Fitting a nanobody to the helical face of an Hpt domain

The surface this nanobody came to cover was a patch of neighbouring helices on an Hpt domain protein from Comamonadaceae. All structures and binding effects described here came from computation, and none was measured.

Target sequence: MSQTPQPIYLSIERAMEFIGDANGVLSLLKTLQQTLSDDLPRLQELLDKGEVYAANRILHQLKGFTPVFCVDSLVELVVQVEGMSKHAEASELRTAYAQLSPQLEALRQEVLDHLSRHSAA

Starting nanobody: DVQLVESGGGLVQAGGSLRLSCAASGFTIRDNYMYWGRQAPGKGREWVSFILAYTDLTAYASSVKGRFTISRDNAKNTLYLQMNNLKPEDTALYYCAKVELRGGIIYPDSWGQGTQVTVSS

Computed backbone of the complex, before any changes:
């Protein structure tokens, strides 16, 4: 059995408060894992190309699911960057996203780690 | 003046299908967490399915997974629940609900009055 650090960004407690069912939380986490795995590389690529509108669409989706699963500090940063993506120029948005990107990658790994511990149950 | 109005319930034979609708006014379904719950006679409320704000990400209670499908039509501001292969255990008052997110805090739901689904054996 491997030792896994306590999550920094993922909050199962918050998800349980919202959903009220452990199986429901696991089901949504599986969906979240797939979404992060698909969309984080795509979001980075879109921002690198200056595709602000398409990046906004992904940031908008992140704004939708992070409040269910994530600590307030990550949620607030997602909301801030998503808000910027509606009107900021590509270079400004890339700079703001550079603060957010490492936290989203850490979240993705925390979700994977959580699912690996509970997927057999 | 937030309103949620469910419709489409009724009496149906086991194995049958129904589609529930939830017409929303006073808010935008896309911008809110939306879900279907149900309450069987003499039992507490039970979540059935939900769809996250800003996304098409969905989840289902294990008792209905594979048989029920939640969806929304953002242009009509309407939430749907397609129920297939209905069982007597699905008999309940079905209601739609929303959760509003403001500044990273989840606020209590608004609820519709519900629509009765009765499945005869």
């Amino acid at each position: 059995m491997s030792q896994t650090p306590q999550p920094i960004y993922l909050s199962i407690e918050r998800a349980m408060e919202f959903i009220g069912d452990a199986n429901g939380v696991l089901s949504l986490l599986k969906t979240l894992q797939q979404t992060l795995s698909d969309d984080l590389p795509r979001l980075q690529e879109l921002l690198d190309k200056g595709e602000v509108y398409a990046a906004n669409r992904i940031l908008h989706q992140l704004k939708g699911f992070t409040p269910v699963f994530c600590v307030d500090s990550l949620v607030e940063l997602v909301v801030q960057v998503e808000g910027m993506s509606k009107h900021a120029e590509a270079s400004e948005l890339r700079t703001a996203y550079a603060q957010l990107s490492p936290q989203l990658e850490a979240l993705r790994q925390e979700v994977l780690d959580h699912l690996s511990r509970h997927s057999a149950a | 003046d937030v309103q949620l109005v469910e419709s489409g319930g009724g009496l149906v034979q086991a194995g049958g299908s129904l589609r529930l609708s939830c017409a929303a006014s006073g808010f935008t379904i896309r911008d809110n967490y939306m879900y279907w719950g149900r309450q069987a006679p003499g039992k507490g409320r039970e979540w059935v399915s939900f769809i996250l704000a800003y996304t098409d990400l969905t989840a289902y209670a294990s008792s209905v997974k594979g048989r029920f499908t939640i969806s929304r039509d953002n242009a009509k501001n309407t939430l749907y629940l397609q129920m297939n292969n209905l069982k007597p255990e699905d008999t309940a008052l079905y209601y739609c609900a929303k959760v509003e997110l403001r500044g990273g805090i989840i606020y209590p739901d608004s609820w519709g009055q519900g629509t009765q689904v009765t499945v005869s054996s």

Numbering runs sequentially along each chain, with no antibody scheme. Each candidate was built on the best design so far, called the parent sequence, and compared with it. The starting nanobody could not be placed reliably on the target.

When Arg30Val in CDR1 and Leu52His in CDR2 were introduced, the predicted complex was weaker. Neither this candidate nor its parent had a trustworthy binding geometry, so contacts could not explain the loss. Both changes were dropped.

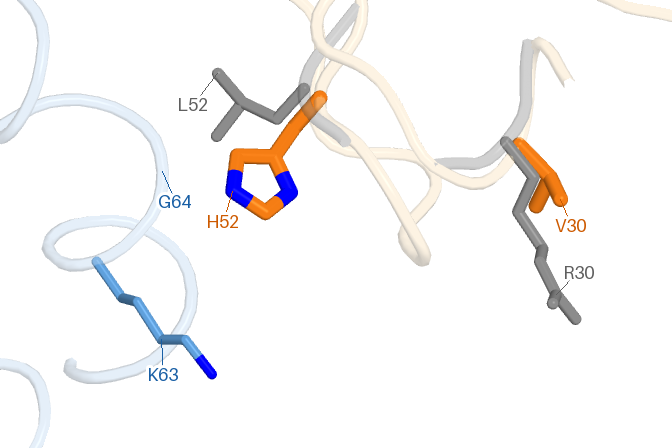
Leu52His and Arg30Val near target Lys63 and Gly64, with the old binder laid onto the new pose, old side chains in gray, new ones in orange and target residues in blue. Here and below, any dashes link polar atoms that lie close in one sampled model; the text goes by what most predictions agree on, which may be fewer bonds.

Gly104Pro in CDR3 left the nanobody an equally good binder by prediction. The proline only grazed target Glu17, apparently adding too little to matter, and the starting sequence stayed.

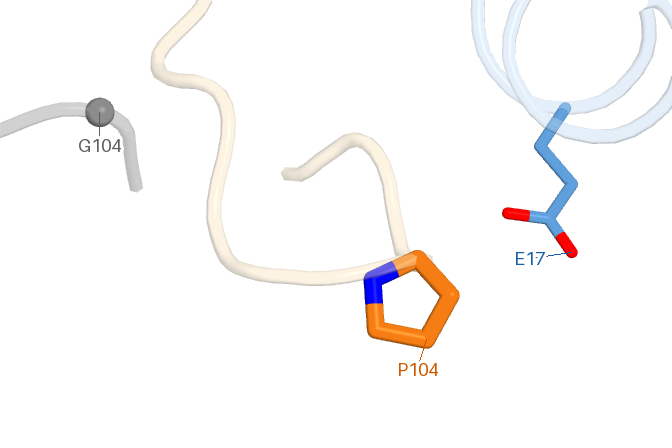
Gly104Pro beside target Glu17, with the old binder laid onto the new pose.

In terms of computed binding, combining Leu52Phe, Tyr54His and Thr58Arg in CDR2 with Gly104Ile was neither a gain nor a loss. The nanobody's position remained uncertain, leaving no contacts to interpret, and none of the changes was kept.

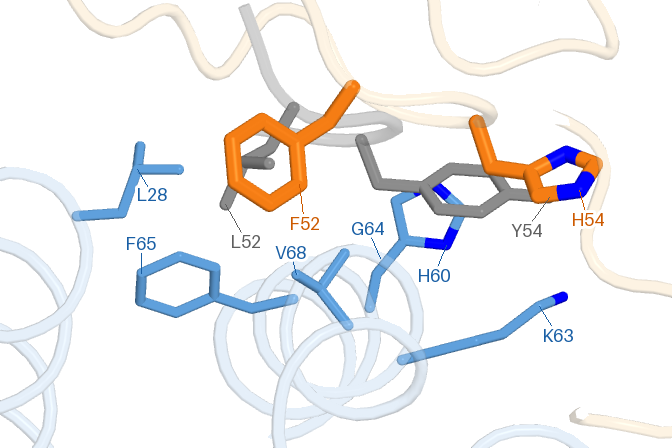
Leu52Phe and Tyr54His with target Leu28, His60, Phe65 and Val68.

The thing to know about Arg30Glu with Leu57Met is that the pair strengthened the predicted interaction. The nanobody now had a definite placement, with Met57 in CDR2 lying against target Leu28, Thr31, Leu32, Thr35 and Phe65. A flexible, nonpolar methionine suits such a largely hydrophobic patch. Glu30 made no consistent contact, but its charge reversal could also have helped, so the credit belonged to the pair. This became the parent sequence.

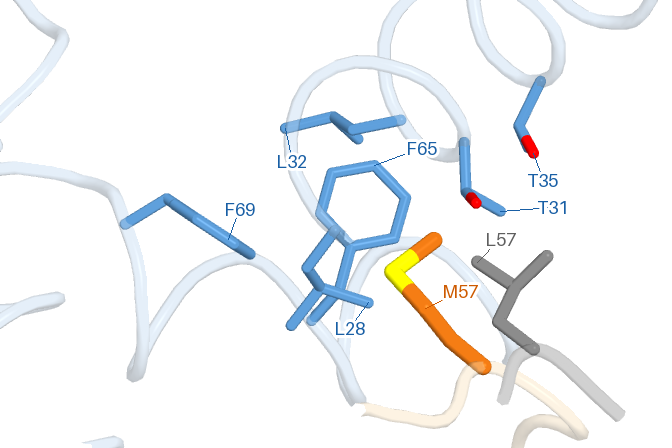
Leu57Met among target Leu28, Thr31, Leu32, Thr35, Phe65 and Phe69.

Honestly, the Thr55Ser mutant looked like a wash in the model. Either side chain at this CDR2 position rested on target Gln61, suggesting that threonine's methyl group was dispensable. Binder Tyr33 gained a contact with target Gly64 to no clear benefit, and Thr55 stayed.

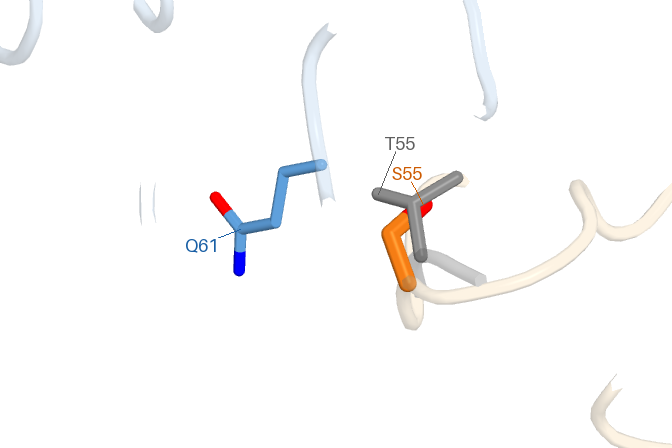
Thr55Ser beside target Gln61.

When Ile105Lys was introduced in CDR3, the modelled complex was tighter. Isoleucine had only brushed target Glu17, and lysine held no steady contact, so the position's own contacts did not explain the gain. Binder Tyr33 reached target Gly64, but that had also happened with the neutral Thr55Ser. Perhaps a positive charge suited an exposed spot near a glutamate better than a hydrocarbon did. Lys105 was carried forward.

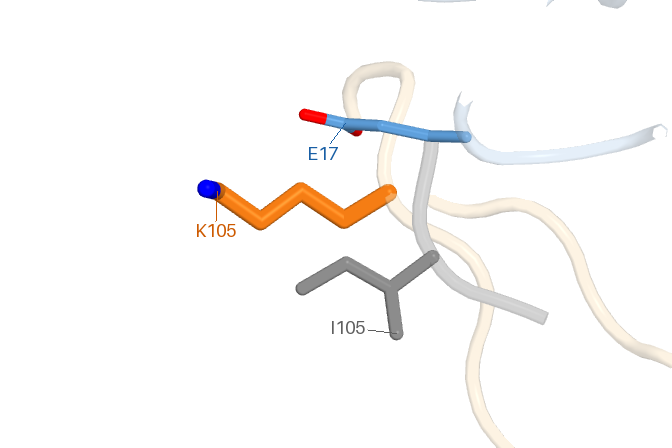
Ile105Lys near target Glu17.

Ala59Phe in CDR2 left the nanobody a weaker predicted binder. Both side chains touched target Leu28, but the candidate lost the contact between binder Trp47 and target Asp21. The ring may have been too bulky for a spot that alanine already reached, disturbing the packing nearby. Ala59 stayed.

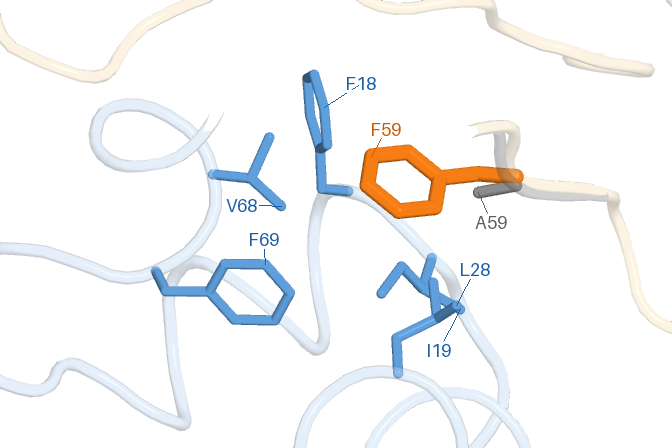
Ala59Phe with target Phe18, Ile19 and Leu28, the old binder laid onto the new pose.

For expected binding, Met57Leu with Gly103Arg in CDR3 came out level with the parent sequence. Leu57 kept target Thr31 and Phe65 but gave up Leu32, while position 103 traded a glancing contact with target Asp72 for one with Arg14. Binder Ile106 also lost target Glu17. The tie suggested that methionine was not uniquely suited to position 57, and neither change was adopted.

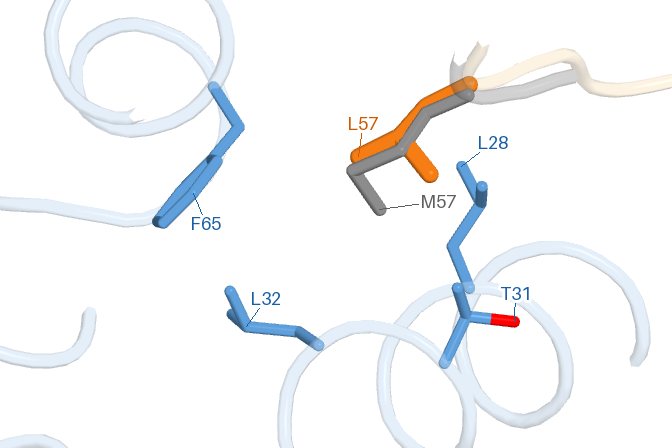
Met57Leu among target Leu28, Thr31, Leu32 and Phe65.

The main point about Phe50Ile, Leu52Tyr, Gly104Ala and Ile106Thr is that together they greatly weakened the computed interaction. In the parent's CDR2, Phe50 had covered target Phe18, Ile19 and Leu28, and Leu52 had met target Phe65 and Val68. In CDR3, Ile106 had rested on target Glu17 and Phe18, while Gly104 skimmed target Arg14 and Asp72. Afterwards the nanobody had no reliable placement. Reshaping several hydrophobic contacts while adding hydroxyl groups was probably too much, though no single change could be blamed. All were discarded.

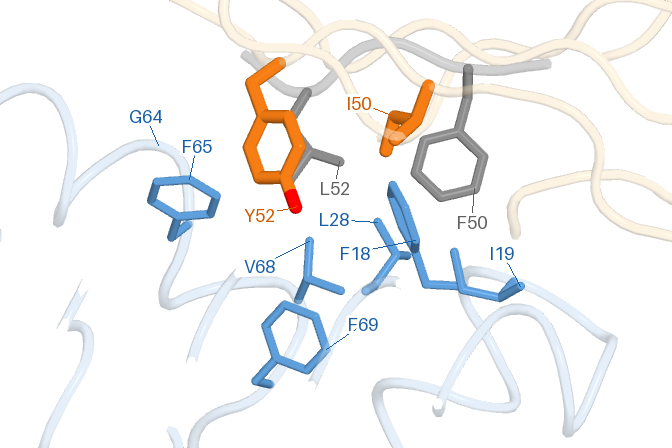
Leu52Tyr and Phe50Ile with target Phe18, Ile19, Leu28, Phe65 and Val68.

Frankly, the Leu52Met and Gly104Trp double mutant looked like a step backward in predicted binding. Met52 kept target Phe65 and Val68 and added Leu28 and Phe69, while Trp104 settled on target Phe18. However, binder Leu101 lost that same Phe18, and binder Ile106 lost target Glu17. The tryptophan may have displaced existing CDR3 packing, a reminder that new contacts can cost old ones. The parent sequence stood.

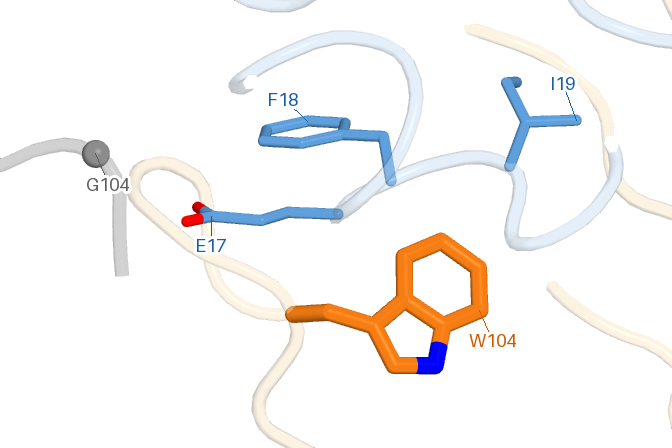
Gly104Trp with target Glu17, Phe18 and Ile19, the old binder laid onto the new pose.

When Tyr54Asn and Leu101Asn went in together, the complex was predicted to be weaker. Tyr54 had lain along target His60, Lys63 and Gly64, and Leu101 in CDR3 against target Phe18 and Pro67. The candidate could no longer be positioned with confidence. A polar amide is a poor partner for two nonpolar rings, which made Asn101 a plausible suspect, but this pair alone could not settle that. Neither change was kept.

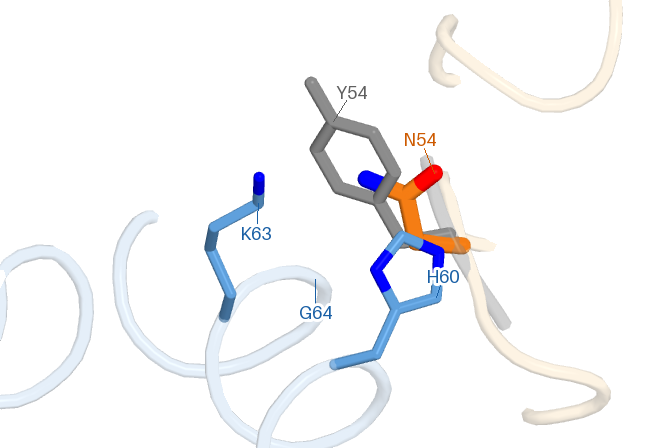
Tyr54Asn beside target His60, Lys63 and Gly64.

Lys105Asn with Ile106Tyr left the nanobody about as good a binder in the model. Asn105 brushed target Glu17, while Tyr106 kept target Phe18 but lost the Glu17 contact that isoleucine had made. Binder Met57 picked up target Leu28. These small trades seemed to cancel, and the parent sequence was unchanged.

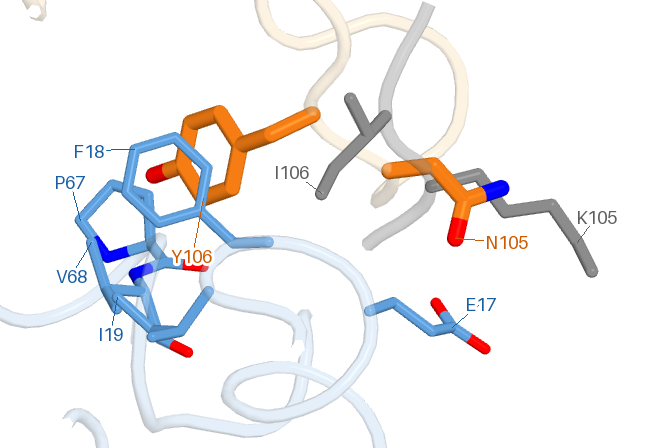
Ile106Tyr and Lys105Asn with target Glu17, Phe18, Ile19, Pro67 and Val68.

In terms of predicted binding, Ile106Pro was an improvement over the parent sequence. Proline sat on target Glu17 and Phe18, as isoleucine had. Elsewhere, binder Lys65 gained a hydrogen bond to target Ser27 and binder Lys105 came against target Glu17, although binder Val99 lost target Phe18. Because proline restricts the backbone, it may have held CDR3 in a useful shape while preserving the packing. Pro106 was carried forward.

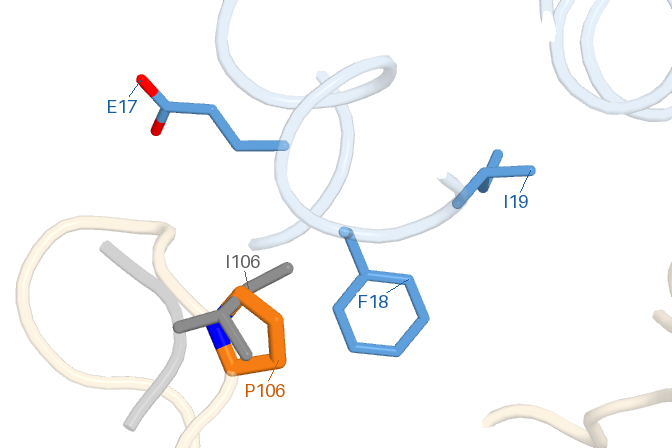
Ile106Pro beside target Glu17, Phe18 and Ile19.

The thing to know about Tyr54Asn with Leu101Ile is that it strengthened the modelled interaction. Asn54 gave up target Lys63, stayed against His60 and Gly64, and formed hydrogen bonds to the backbone and side chain of target His60. Ile101 retained target Phe18 and Pro67. Binder Thr55 gained target Gly64, while binder Lys105 slipped off target Glu17. The earlier Tyr54Asn candidate had lost ground with asparagine at 101, which suggested that this position needed a nonpolar side chain, although the parent had also acquired Pro106 in between. Both changes were kept.

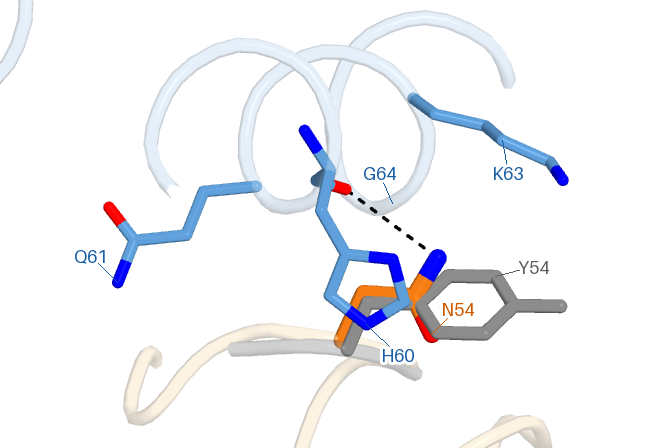
Tyr54Asn with target His60, Gln61, Lys63 and Gly64.

Honestly, the mutant carrying Tyr33Trp, Ala53Val, Gly103Asp and Gly104Arg looked like a large step backward in the prediction. In CDR1, Trp33 kept target Phe18 and Val68 but lost tyrosine's packing and backbone hydrogen bond at target Gly64. Val53 in CDR2 pressed on that glycine, which alanine had only grazed. Asp103 found no steady partner, and Arg104 reached target Asp72 and formed a salt bridge with target Glu76. The nanobody shifted, bringing its Trp47 onto target Gly24 but pulling Leu52 off target Phe18 and Val68, and Asn54 off target Gly64. The salt bridge apparently could not pay for the disturbed centre, and the set was rejected.

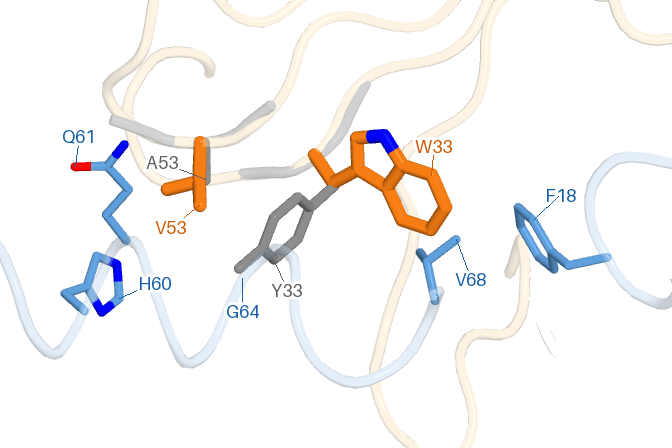
Tyr33Trp and Ala53Val with target Phe18, His60, Gly64 and Val68, the old binder laid onto the new pose.

When Asn54Gln and Gly104Glu were introduced, the computed complex was much weaker. Gln54 still touched and hydrogen-bonded to target His60, but lost the bond to its backbone and the contact with target Gly64. Glu104 held no contact where glycine had skimmed target Arg14 and Glu17. Binder Leu52 again lost target Phe18 and Val68, and binder Thr55 lost target Gly64. Glutamine's extra methylene may have pushed CDR2 away, though the new negative charge could also have hurt. Both were dropped.

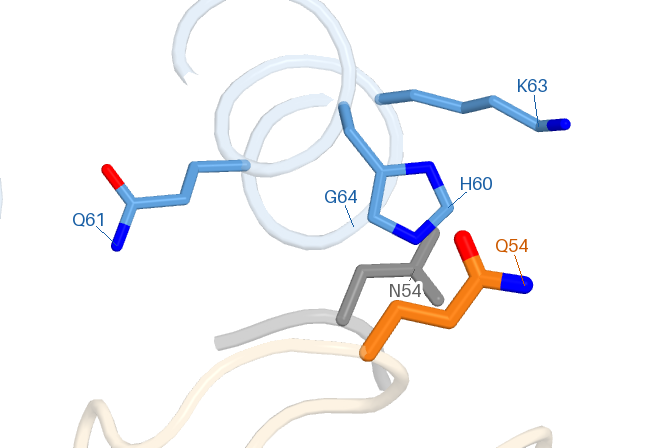
Asn54Gln with target His60, Gln61, Lys63 and Gly64.

Phe50Tyr and Thr58Val in CDR2, with Glu100Lys and Pro108Val in CDR3, left the nanobody a stronger predicted binder. Tyr50 kept target Ile19 but lost Phe18 and Leu28. Position 58 only grazed target Leu28 before and after, and positions 100 and 108 had no steady contact in either form. The contacts therefore did not explain the gain, which might have come from charge or loop shape. The whole set was kept.

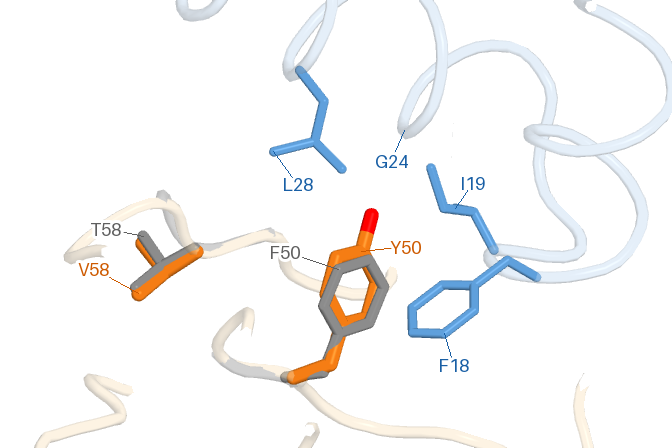
Phe50Tyr and Thr58Val with target Phe18, Ile19, Gly24 and Leu28.

That candidate was the best overall, with a confidently modelled interface and far better predicted binding than the start. It carried Arg30Glu, Phe50Tyr, Tyr54Asn, Leu57Met, Thr58Val, Glu100Lys, Leu101Ile, Ile105Lys, Ile106Pro and Pro108Val.

Final nanobody: DVQLVESGGGLVQAGGSLRLSCAASGFTIEDNYMYWGRQAPGKGREWVSYILANTDMVAYASSVKGRFTISRDNAKNTLYLQMNNLKPEDTALYYCAKVKIRGGKPYVDSWGQGTQVTVSS

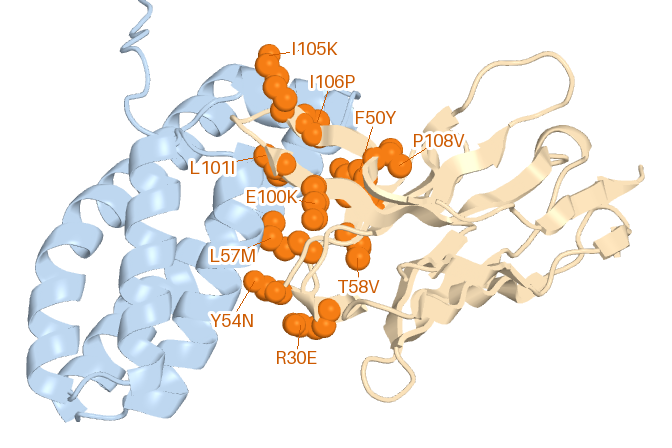
The final complex, with the target in pale blue, the binder in pale orange and side chains that differ from the start as orange spheres.

Overall, the predictions favored moderately sized nonpolar side chains over the target's hydrophobic patch. Binder Leu52, Val99, Ile101 and Pro106 gathered around target Phe18, while Met57 covered target Leu28, Thr31, Leu32, Phe65 and Phe69. A small residue suited binder position 59, and an aromatic at 50 met target Ile19.

They also favored closely fitted polar groups around that patch. In the final model, binder Tyr33 hydrogen-bonded to the backbone of target Gly64, binder Asn54 and Glu30 bonded to target His60, and binder Lys105 formed a salt bridge with target Glu17. Threonine or serine served at 55 against target Gln61.

The clearest thing to avoid was an aromatic ring at binder position 59. Other warnings came from combined changes and were less certain: a polar residue at 101, a longer amide at 54, or extra bulk at 33 and 53. No candidate that replaced Leu52 or Gly104 improved predicted binding, and contacts gained at the expense of the packing around target Phe18 and Gly64 were usually a poor trade.